The starting design is an 82-residue minibinder modelled against a putative nucleic acid-binding protein from Spirochaetia, possibly a single domain of it.

Target sequence: MKNIYLLDTCVISEVTKPEPDESLITNLEFHHGSCAISSITWFELLKGVGILPEGKRKENLMSFLMDYVQPSFEIIPFDTSAAHINADIVSKLLAIGKPTPILDTQIASIAIANNMILVTQNTKDFEIFAENCSLMLENWGKN

Starting design: MSMAEIAEEFLREGLSLFTFLIILVHRKDEAAARGGGTPEDHAIDRAMEYLRENQGQLRKNPREVLRQLLEIFESEEEAEAQ

Modelled complex:
């Protein structure tokens, strides 16, 4: 199966909650064979757990990432193609006075370079890339 | 529902292995909070061991992984009934 959807960090975080958004779960199930995560998302997930105090919660979340998330998804790298896209995005947006956070730009660049749809609950953070740089964007959560 | 019943439903309905694994992790967390020790809790531990030993199969053969998990949960139900 070819990956169509690039899942943002908030999507993975949401599915681990006791009562996750039902619309998100339904869409994830419907598209389960077509989803990947970026290496940037993987970094953010590992960092989010790594900064927790030592204890059972940290250990359980780390095991979830390593034993279930990592083996369940292809992890798409920030490679040379993404880097070219990233440079074009940054150059274009700086020229119009709209600088963007580095990590969000890298995520958008990976999605664009791989012709993927970025799935996030934080669409406002990525709208500038959709409006100016051809990022395809979806929110699978409830309105 | 028991984990065996959930695994059967996921296989029957073609539901994703990853969503099943989310349920499995939640059940493990619940077991830890109450002190564990039921036959199903032991089957959950065996299922998690199987998953760690077969990580390369989760994307490659997710339906076969789910069938193996069902077998683990079914074997514990049979042991409990004796």
């Amino acid at each position: 199966m070819k990956n169509i959807y690039l899942l943002d960090t908030c999507v993975i975080s949401e599915v681990t909650k006791p009562e996750p958004d039902e619309s998100l779960i339904t869409n994830l199930e419907f598209h389960h064979g077509s989803c990947a995560i970026s290496s940037i998302t993987w970094f953010e997930l590992l960092k989010g757990v790594g900064i927790l105090p030592e204890g059972k919660r940290k250990e359980n979340l780390m095991s979830f990432l390593m034993d279930y998330v990592q083996p369940s998804f292809e992890i798409i790298p920030f490679d040379t193609s993404a880097a070219h896209i990233n440079a074009d995005i940054v150059s274009k947006l700086l020229a119009i006075g709209k600088p963007t956070p580095i990590l969000d730009t890298q995520i958008a660049s990976i999605a664009i370079a791989n012709n993927m749809i970025l799935v996030t609950q934080n669409t406002k953070d990525f709208e500038i890339f959709a409006e100016n740089c051809s990022l395809m964007l979806e929110n699978w959560g409830k309105n | 529902m028991s984990m065996a019943e959930i695994a059967e439903e996921f296989l029957r309905e073609g539901l994703s292995l990853f969503t099943f694994l989310i349920i499995l992790v939640h059940r493990k967390d619940e077991a830890a909070a109450r002190g564990g020790g039921t036959p199903e809790d032991h089957a959950i531990d065996r299922a998690m061991e199987y998953l760690r030993e077969n990580q390369g199969q989760l994307r490659k053969n997710p339906r076969e992984v789910l069938r193996q998990l069902l077998e683990i949960f079914e074997s514990e139900e049979e042991a409990e009934a004796q």

All structures and binding outcomes here are computed; none is measured.

The binder meets the target with its second and third helices and the adjoining loops. On helix 2, Phe18 sits among the target's Phe64, Val69, Ser72 and Phe73, while Leu21, Ile22 and Val25 cover the target's Val15, Phe64 and Tyr68. The binder's Ser16 and Thr19 hydrogen-bond to target Glu29. Helix 3 runs past the target's Asp67, Tyr68 and Pro71.

Trial 1. When F18M is introduced, the predicted complex is weaker. The binder's Phe18 fills a largely hydrophobic site lined by the target's Phe64, Val69, Ser72 and Phe73, and with methionine there the binder cannot be placed reliably. Methionine is also hydrophobic, but a flexible chain probably substitutes poorly for a flat ring among aromatic neighbours.

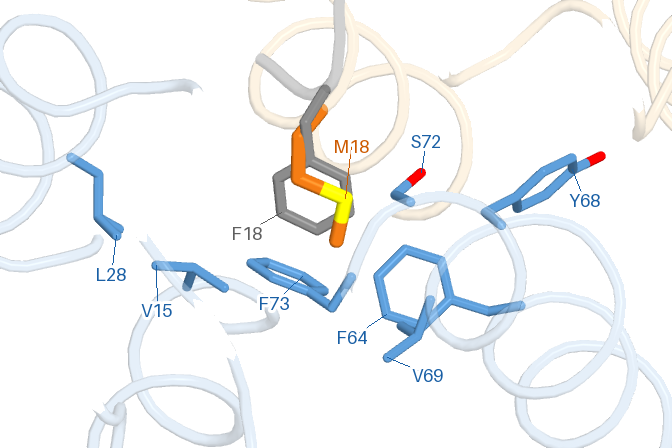
F18M is shown with the old side chain in gray, the new one in orange and target residues, including Phe64, Val69, Ser72 and Phe73, in blue. In every panel, a dashed line is a polar contact in that particular model; the text goes by what most predictions agree on, which may be fewer bonds.

Trial 2. After S16Q, the computed affinity is lower. Ser16, in the loop before the binder's helix 2, hydrogen-bonds to target Glu29 through both backbone and side chain and rests against target His32. The variant has no dependable binding geometry. Glutamine may be too long to hold a carboxylate close to the backbone as serine does.

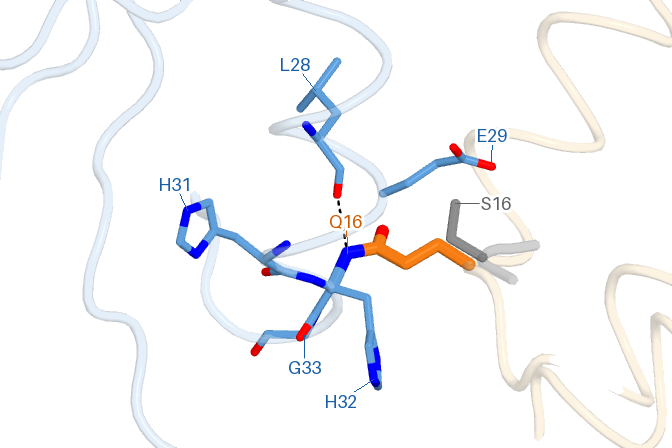
S16Q is shown with the target's Glu29, His31 and His32.

Trial 3. The likely effect of R59N is that binding gets weaker. Arg59, in the loop after the binder's helix 3, lies along the target's Ser72, Phe73 and Glu74. Asparagine gives up reach and a positive charge near that glutamate, which may matter here, but the variant's placement is too uncertain to tell.

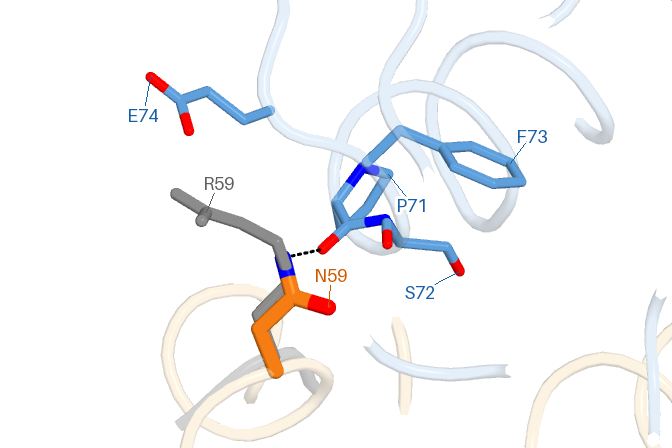
R59N is shown with the target's Pro71, Ser72, Phe73 and Glu74.

Trial 4. Under D29L, the interface is expected to become weaker. Asp29, on the binder's helix 2, only grazes target Asn60, and the leucine variant settles into no clear position. So slight a contact explains little, though a hydrophobic side chain may be ill suited beside the target's Asn60 and Arg57. The starting design remains the best design so far.

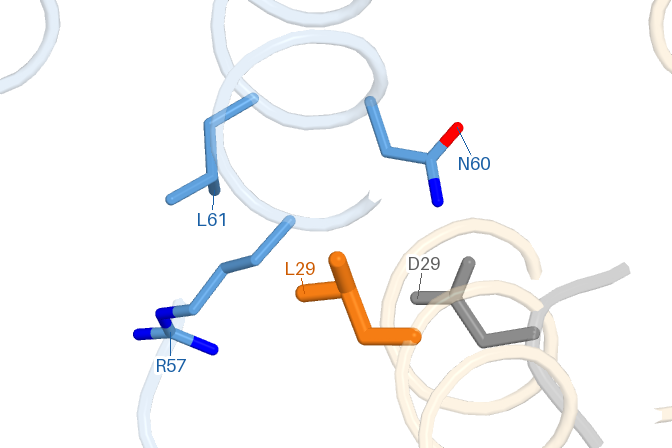
D29L is shown with the target's Arg57, Asn60 and Leu61.

Trial 5. When A32D is introduced, the modelled complex is far tighter. Ala32, on the binder's helix 2, has no lasting contact with the target. Aspartate reaches target Lys56 and hydrogen-bonds to target Asn60, and its negative charge plausibly suits the lysine.

Helix 3 also engages more fully: the binder's Arg52 forms a salt bridge with target Asp67, and its Gln55 hydrogen-bonds to the backbone of target Met66. In the following loop, Arg59 meets target Pro71. A polar anchor on helix 2 may therefore steady the whole binder. A32D is carried forward.

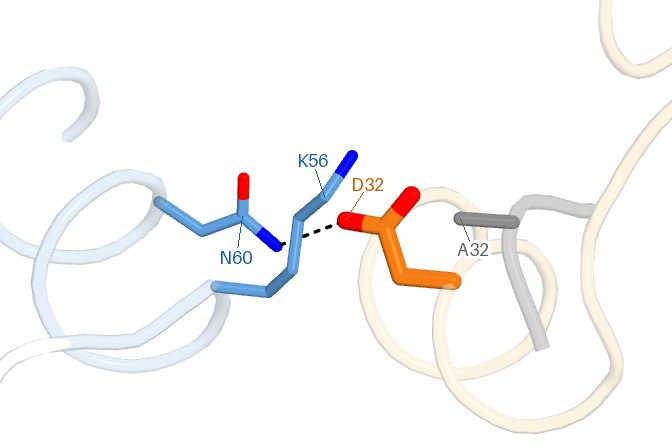
A32D is shown with the target's Lys56 and Asn60.

Trial 6. After L58R, the predicted affinity is far lower than that of the best design so far. Leu58, on the binder's helix 3, rests against target Pro71, whereas the arginine variant cannot be positioned with confidence. The proline ring offers a nonpolar surface, which probably suits leucine much better than a long, charged side chain. Leu58 stays.

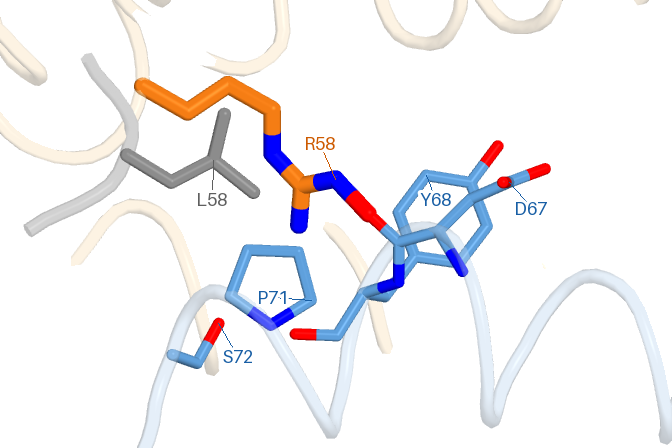
L58R is shown with the target's Tyr68, Pro71 and Ser72.

Trial 7. The likely effect of Q55R is that binding gets stronger. Gln55, on the binder's helix 3, hydrogen-bonds to the target's Met66 backbone and Asp67 and touches its Pro71. Arginine keeps the Met66 and Pro71 contacts, makes a salt bridge with Asp67 and adds a hydrogen bond to target Gln70. Its charge and reach seem useful in this version of the binder, and Q55R is kept alongside A32D.

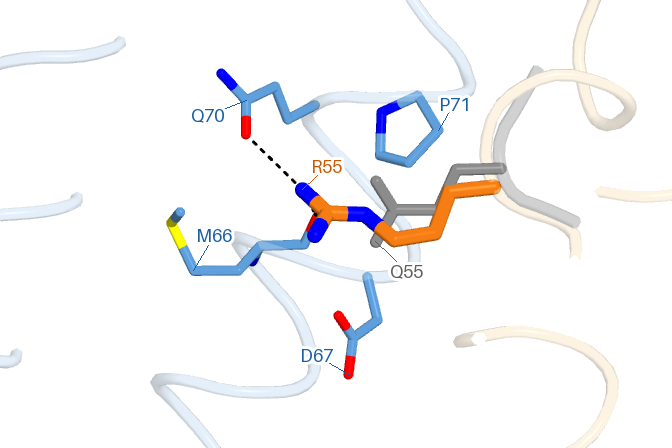
Q55R is shown with the target's Met66, Asp67, Gln70 and Pro71.

Trial 8. Under H26R, the interface is predicted to weaken. His26, on the binder's helix 2, hydrogen-bonds to the target backbone at Val15 and Lys17 and lies against target Thr16 and Pro18. Of these, arginine keeps only the Val15 bond, and it extends to target Pro20. The binder's Ser16 and Thr19 also lose their hydrogen bonds to target Glu29.

New packing of binder Thr19 against target Glu29, and of binder Met48 against target Tyr68, apparently does not compensate. The compact histidine seems to fit this stretch of backbone better, and it stays.

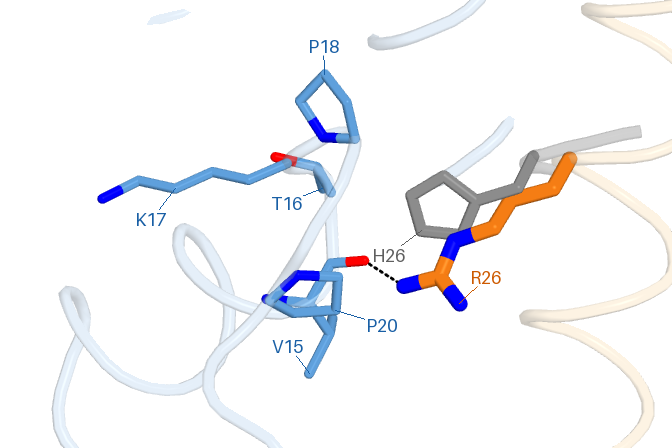
H26R is shown with the target's Val15, Thr16, Lys17, Pro18 and Pro20.

Trial 9. When F18Q is introduced, the computed complex is far weaker. Glutamine loses the ring's contacts with the target's Phe64, Val69, Ser72 and Phe73. It lies against target Tyr68 instead and hydrogen-bonds to it through the binder's backbone. The binder's Val25 and Leu51 lose that tyrosine, and its Arg59 loses target Glu74. Together with the methionine result, this suggests that the site favors an aromatic ring, and Phe18 is retained.

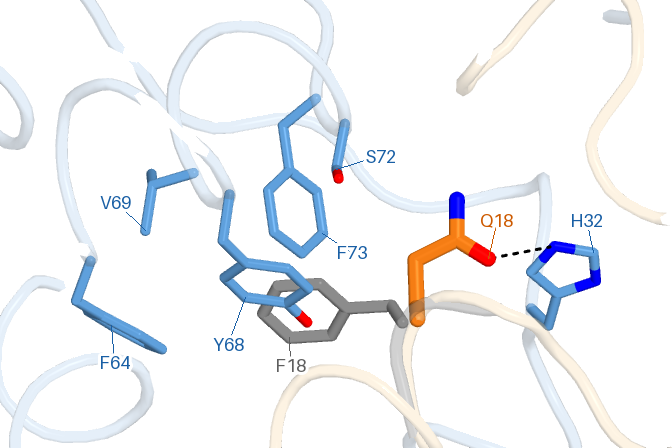
F18Q is shown with the target's Phe64, Tyr68, Val69, Ser72 and Phe73.

Trial 10. After M48F, the expected affinity is far lower. Met48, on the binder's helix 3, only brushes target Tyr68 in the best design so far, and phenylalanine yields no trustworthy arrangement of the complex. A rigid ring may be hard to accommodate, but the contacts do not establish a cause. The change is dropped.

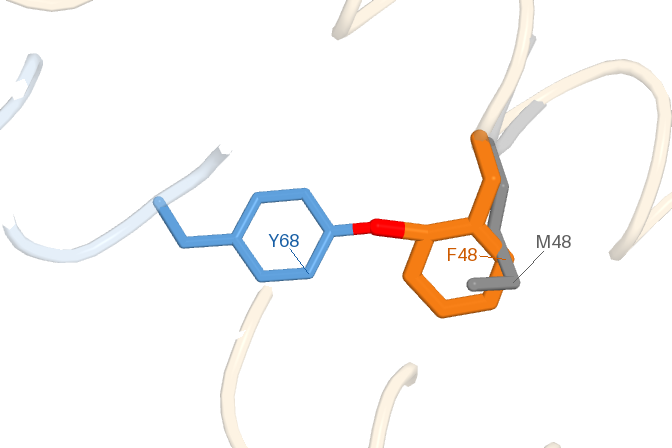
M48F is shown with the target's Tyr68.

Trial 11. The likely effect of V25H is that binding gets far stronger. Val25, on the binder's helix 2, contacts the target's Phe64 and Tyr68. Histidine gives up the tyrosine, keeps Phe64 and reaches the target's Thr16, Asn60 and Leu61, while binder Ile22 also gains contact with Phe64. A larger, flat side chain with polar nitrogens plausibly suits this partly polar, partly hydrophobic patch. V25H joins A32D and Q55R in the best design so far.

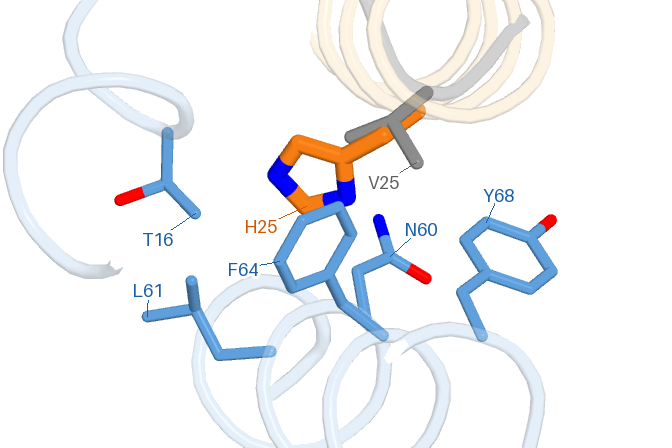
V25H is shown with the target's Thr16, Asn60, Leu61, Phe64 and Tyr68.

Trial 12. Under I22W, the modelled interface becomes far weaker. Ile22, on the binder's helix 2, bridges the target's Val15 and Phe64. Tryptophan still touches Val15, hydrogen-bonds to its backbone and reaches target Pro20, but it leaves Phe64, and binder His25 loses target Thr16. The bulky indole probably disturbs a close fit that is worth more than the added bond. Ile22 stays.

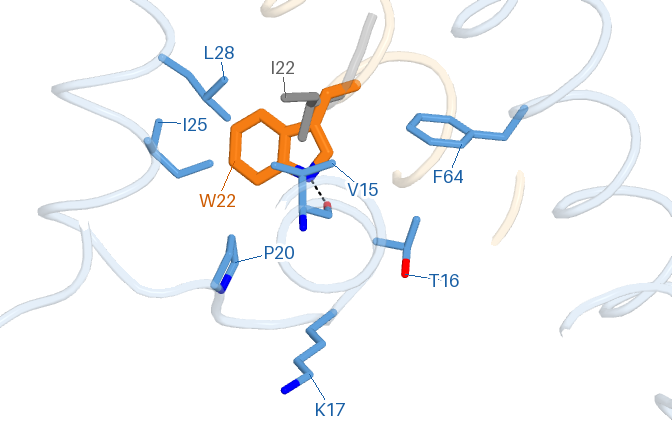
I22W is shown with the target's Val15, Thr16, Pro20 and Phe64.

Trial 13. When R55Q is introduced, restoring the starting residue, the predicted complex is about as tight as before. In the best design so far, binder Arg55 hydrogen-bonds to the target's Met66 backbone and touches its Pro71, but no longer shows the bonds to target Asp67 and Gln70. Glutamine keeps the remaining contacts and hydrogen-bonds to Asp67. Arginine's earlier advantage thus appears to depend on the rest of the interface. With no gain from reverting, Arg55 stays.

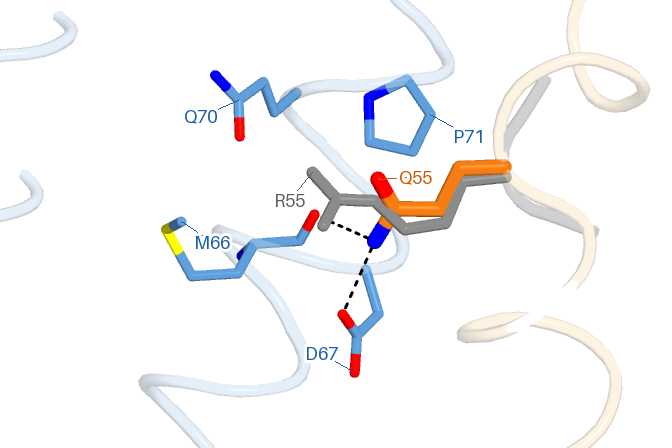
R55Q is shown with the target's Met66, Asp67, Gln70 and Pro71.

Trial 14. After M48F, now made with His25 present in the binder, the computed affinity is lower. Methionine only skims the target's Ser63 and Tyr68. Phenylalanine sits against both, and the binder's Leu24 and His25 also gain contact with Tyr68. These added contacts do not explain the loss, but the change fares worse in both backgrounds and is dropped again.

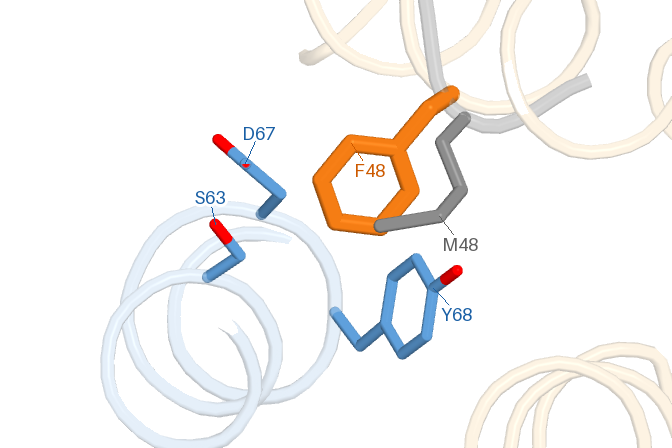
M48F is shown with the target's Ser63, Asp67 and Tyr68.

Trial 15. The likely effect of L24W is that binding gets weaker. Leu24, on the binder's helix 2, has only glancing contact with target Tyr68, whereas tryptophan lies against it. The binder's His25 and Met48 also gain that tyrosine, and Met48 reaches target Asp67. Again the contacts give no clear reason, although extra bulk near Tyr68 may strain the fit. Leu24 stays.

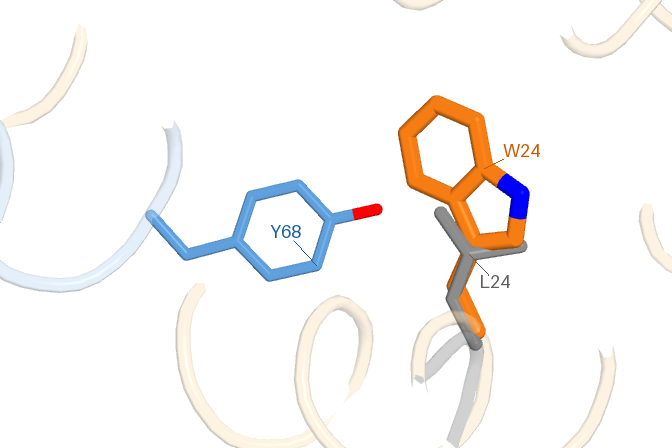
L24W is shown with the target's Tyr68.

Trial 16. Under R59N, now made alongside V25H, A32D and Q55R, the interface is expected to become neither stronger nor weaker. Binder Arg59 spans the target's Pro71 through Glu74, while asparagine only just reaches Pro71 and Ser72. Binder Arg55 gains contact with target Asp67 and loses its bond to the target's Met66 backbone. Since this change hurts the starting design, better anchoring elsewhere may now make the loop less important. The change is not kept.

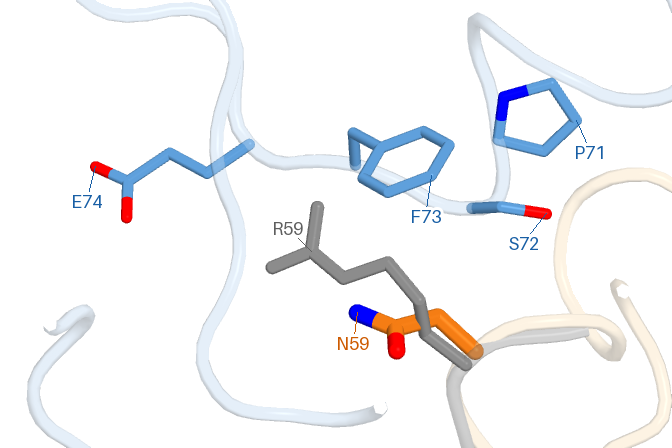
R59N is shown with the target's Pro71, Ser72, Phe73 and Glu74.

The best design overall carries V25H, A32D and Q55R. It is predicted to bind far more strongly than the starting design, and its interface is modelled with confidence.

Final design: MSMAEIAEEFLREGLSLFTFLIILHHRKDEADARGGGTPEDHAIDRAMEYLRENRGQLRKNPREVLRQLLEIFESEEEAEAQ

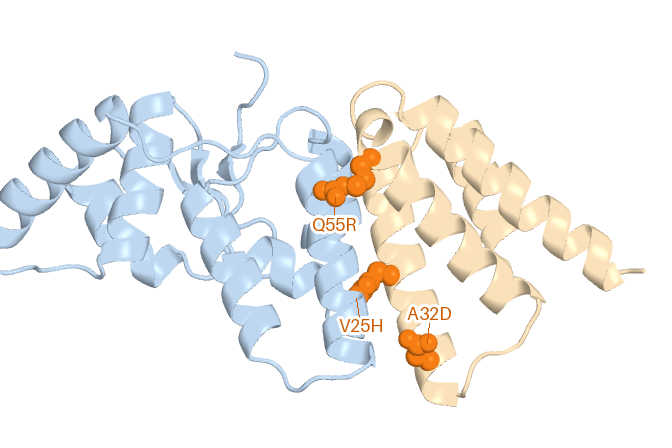
The whole final complex is shown with the target in pale blue, the binder in pale orange and the side chains changed by V25H, A32D and Q55R as orange spheres.

The predictions favor a binder whose helix 2 pairs a close-fitting hydrophobic core with polar anchors. The core has an aromatic ring at binder position 18, among the target's Phe64, Tyr68, Val69 and Phe73, and a moderately sized aliphatic side chain at 22, between target Val15 and Phe64. The largest gains come from histidine at 25, on the mixed surface around target Thr16 and Leu61, and aspartate at 32, beside target Lys56 and Asn60. The binder's small Ser16 and compact His26 supply hydrogen bonds to target Glu29 and the target backbone, respectively.

On helix 3, the predictions favor leucine at 58 against target Pro71, with Arg52 pairing with target Asp67 and a hydrogen-bond donor at 55. Arginine at binder positions 55 and 59 helps in earlier backgrounds but matters little in the final one. The changes to avoid are removing the ring at 18, lengthening the side chain at 16 or 26, putting leucine at 29 or arginine at 58, and adding bulky aromatics at 22, 24 or 48, even where they create new contacts.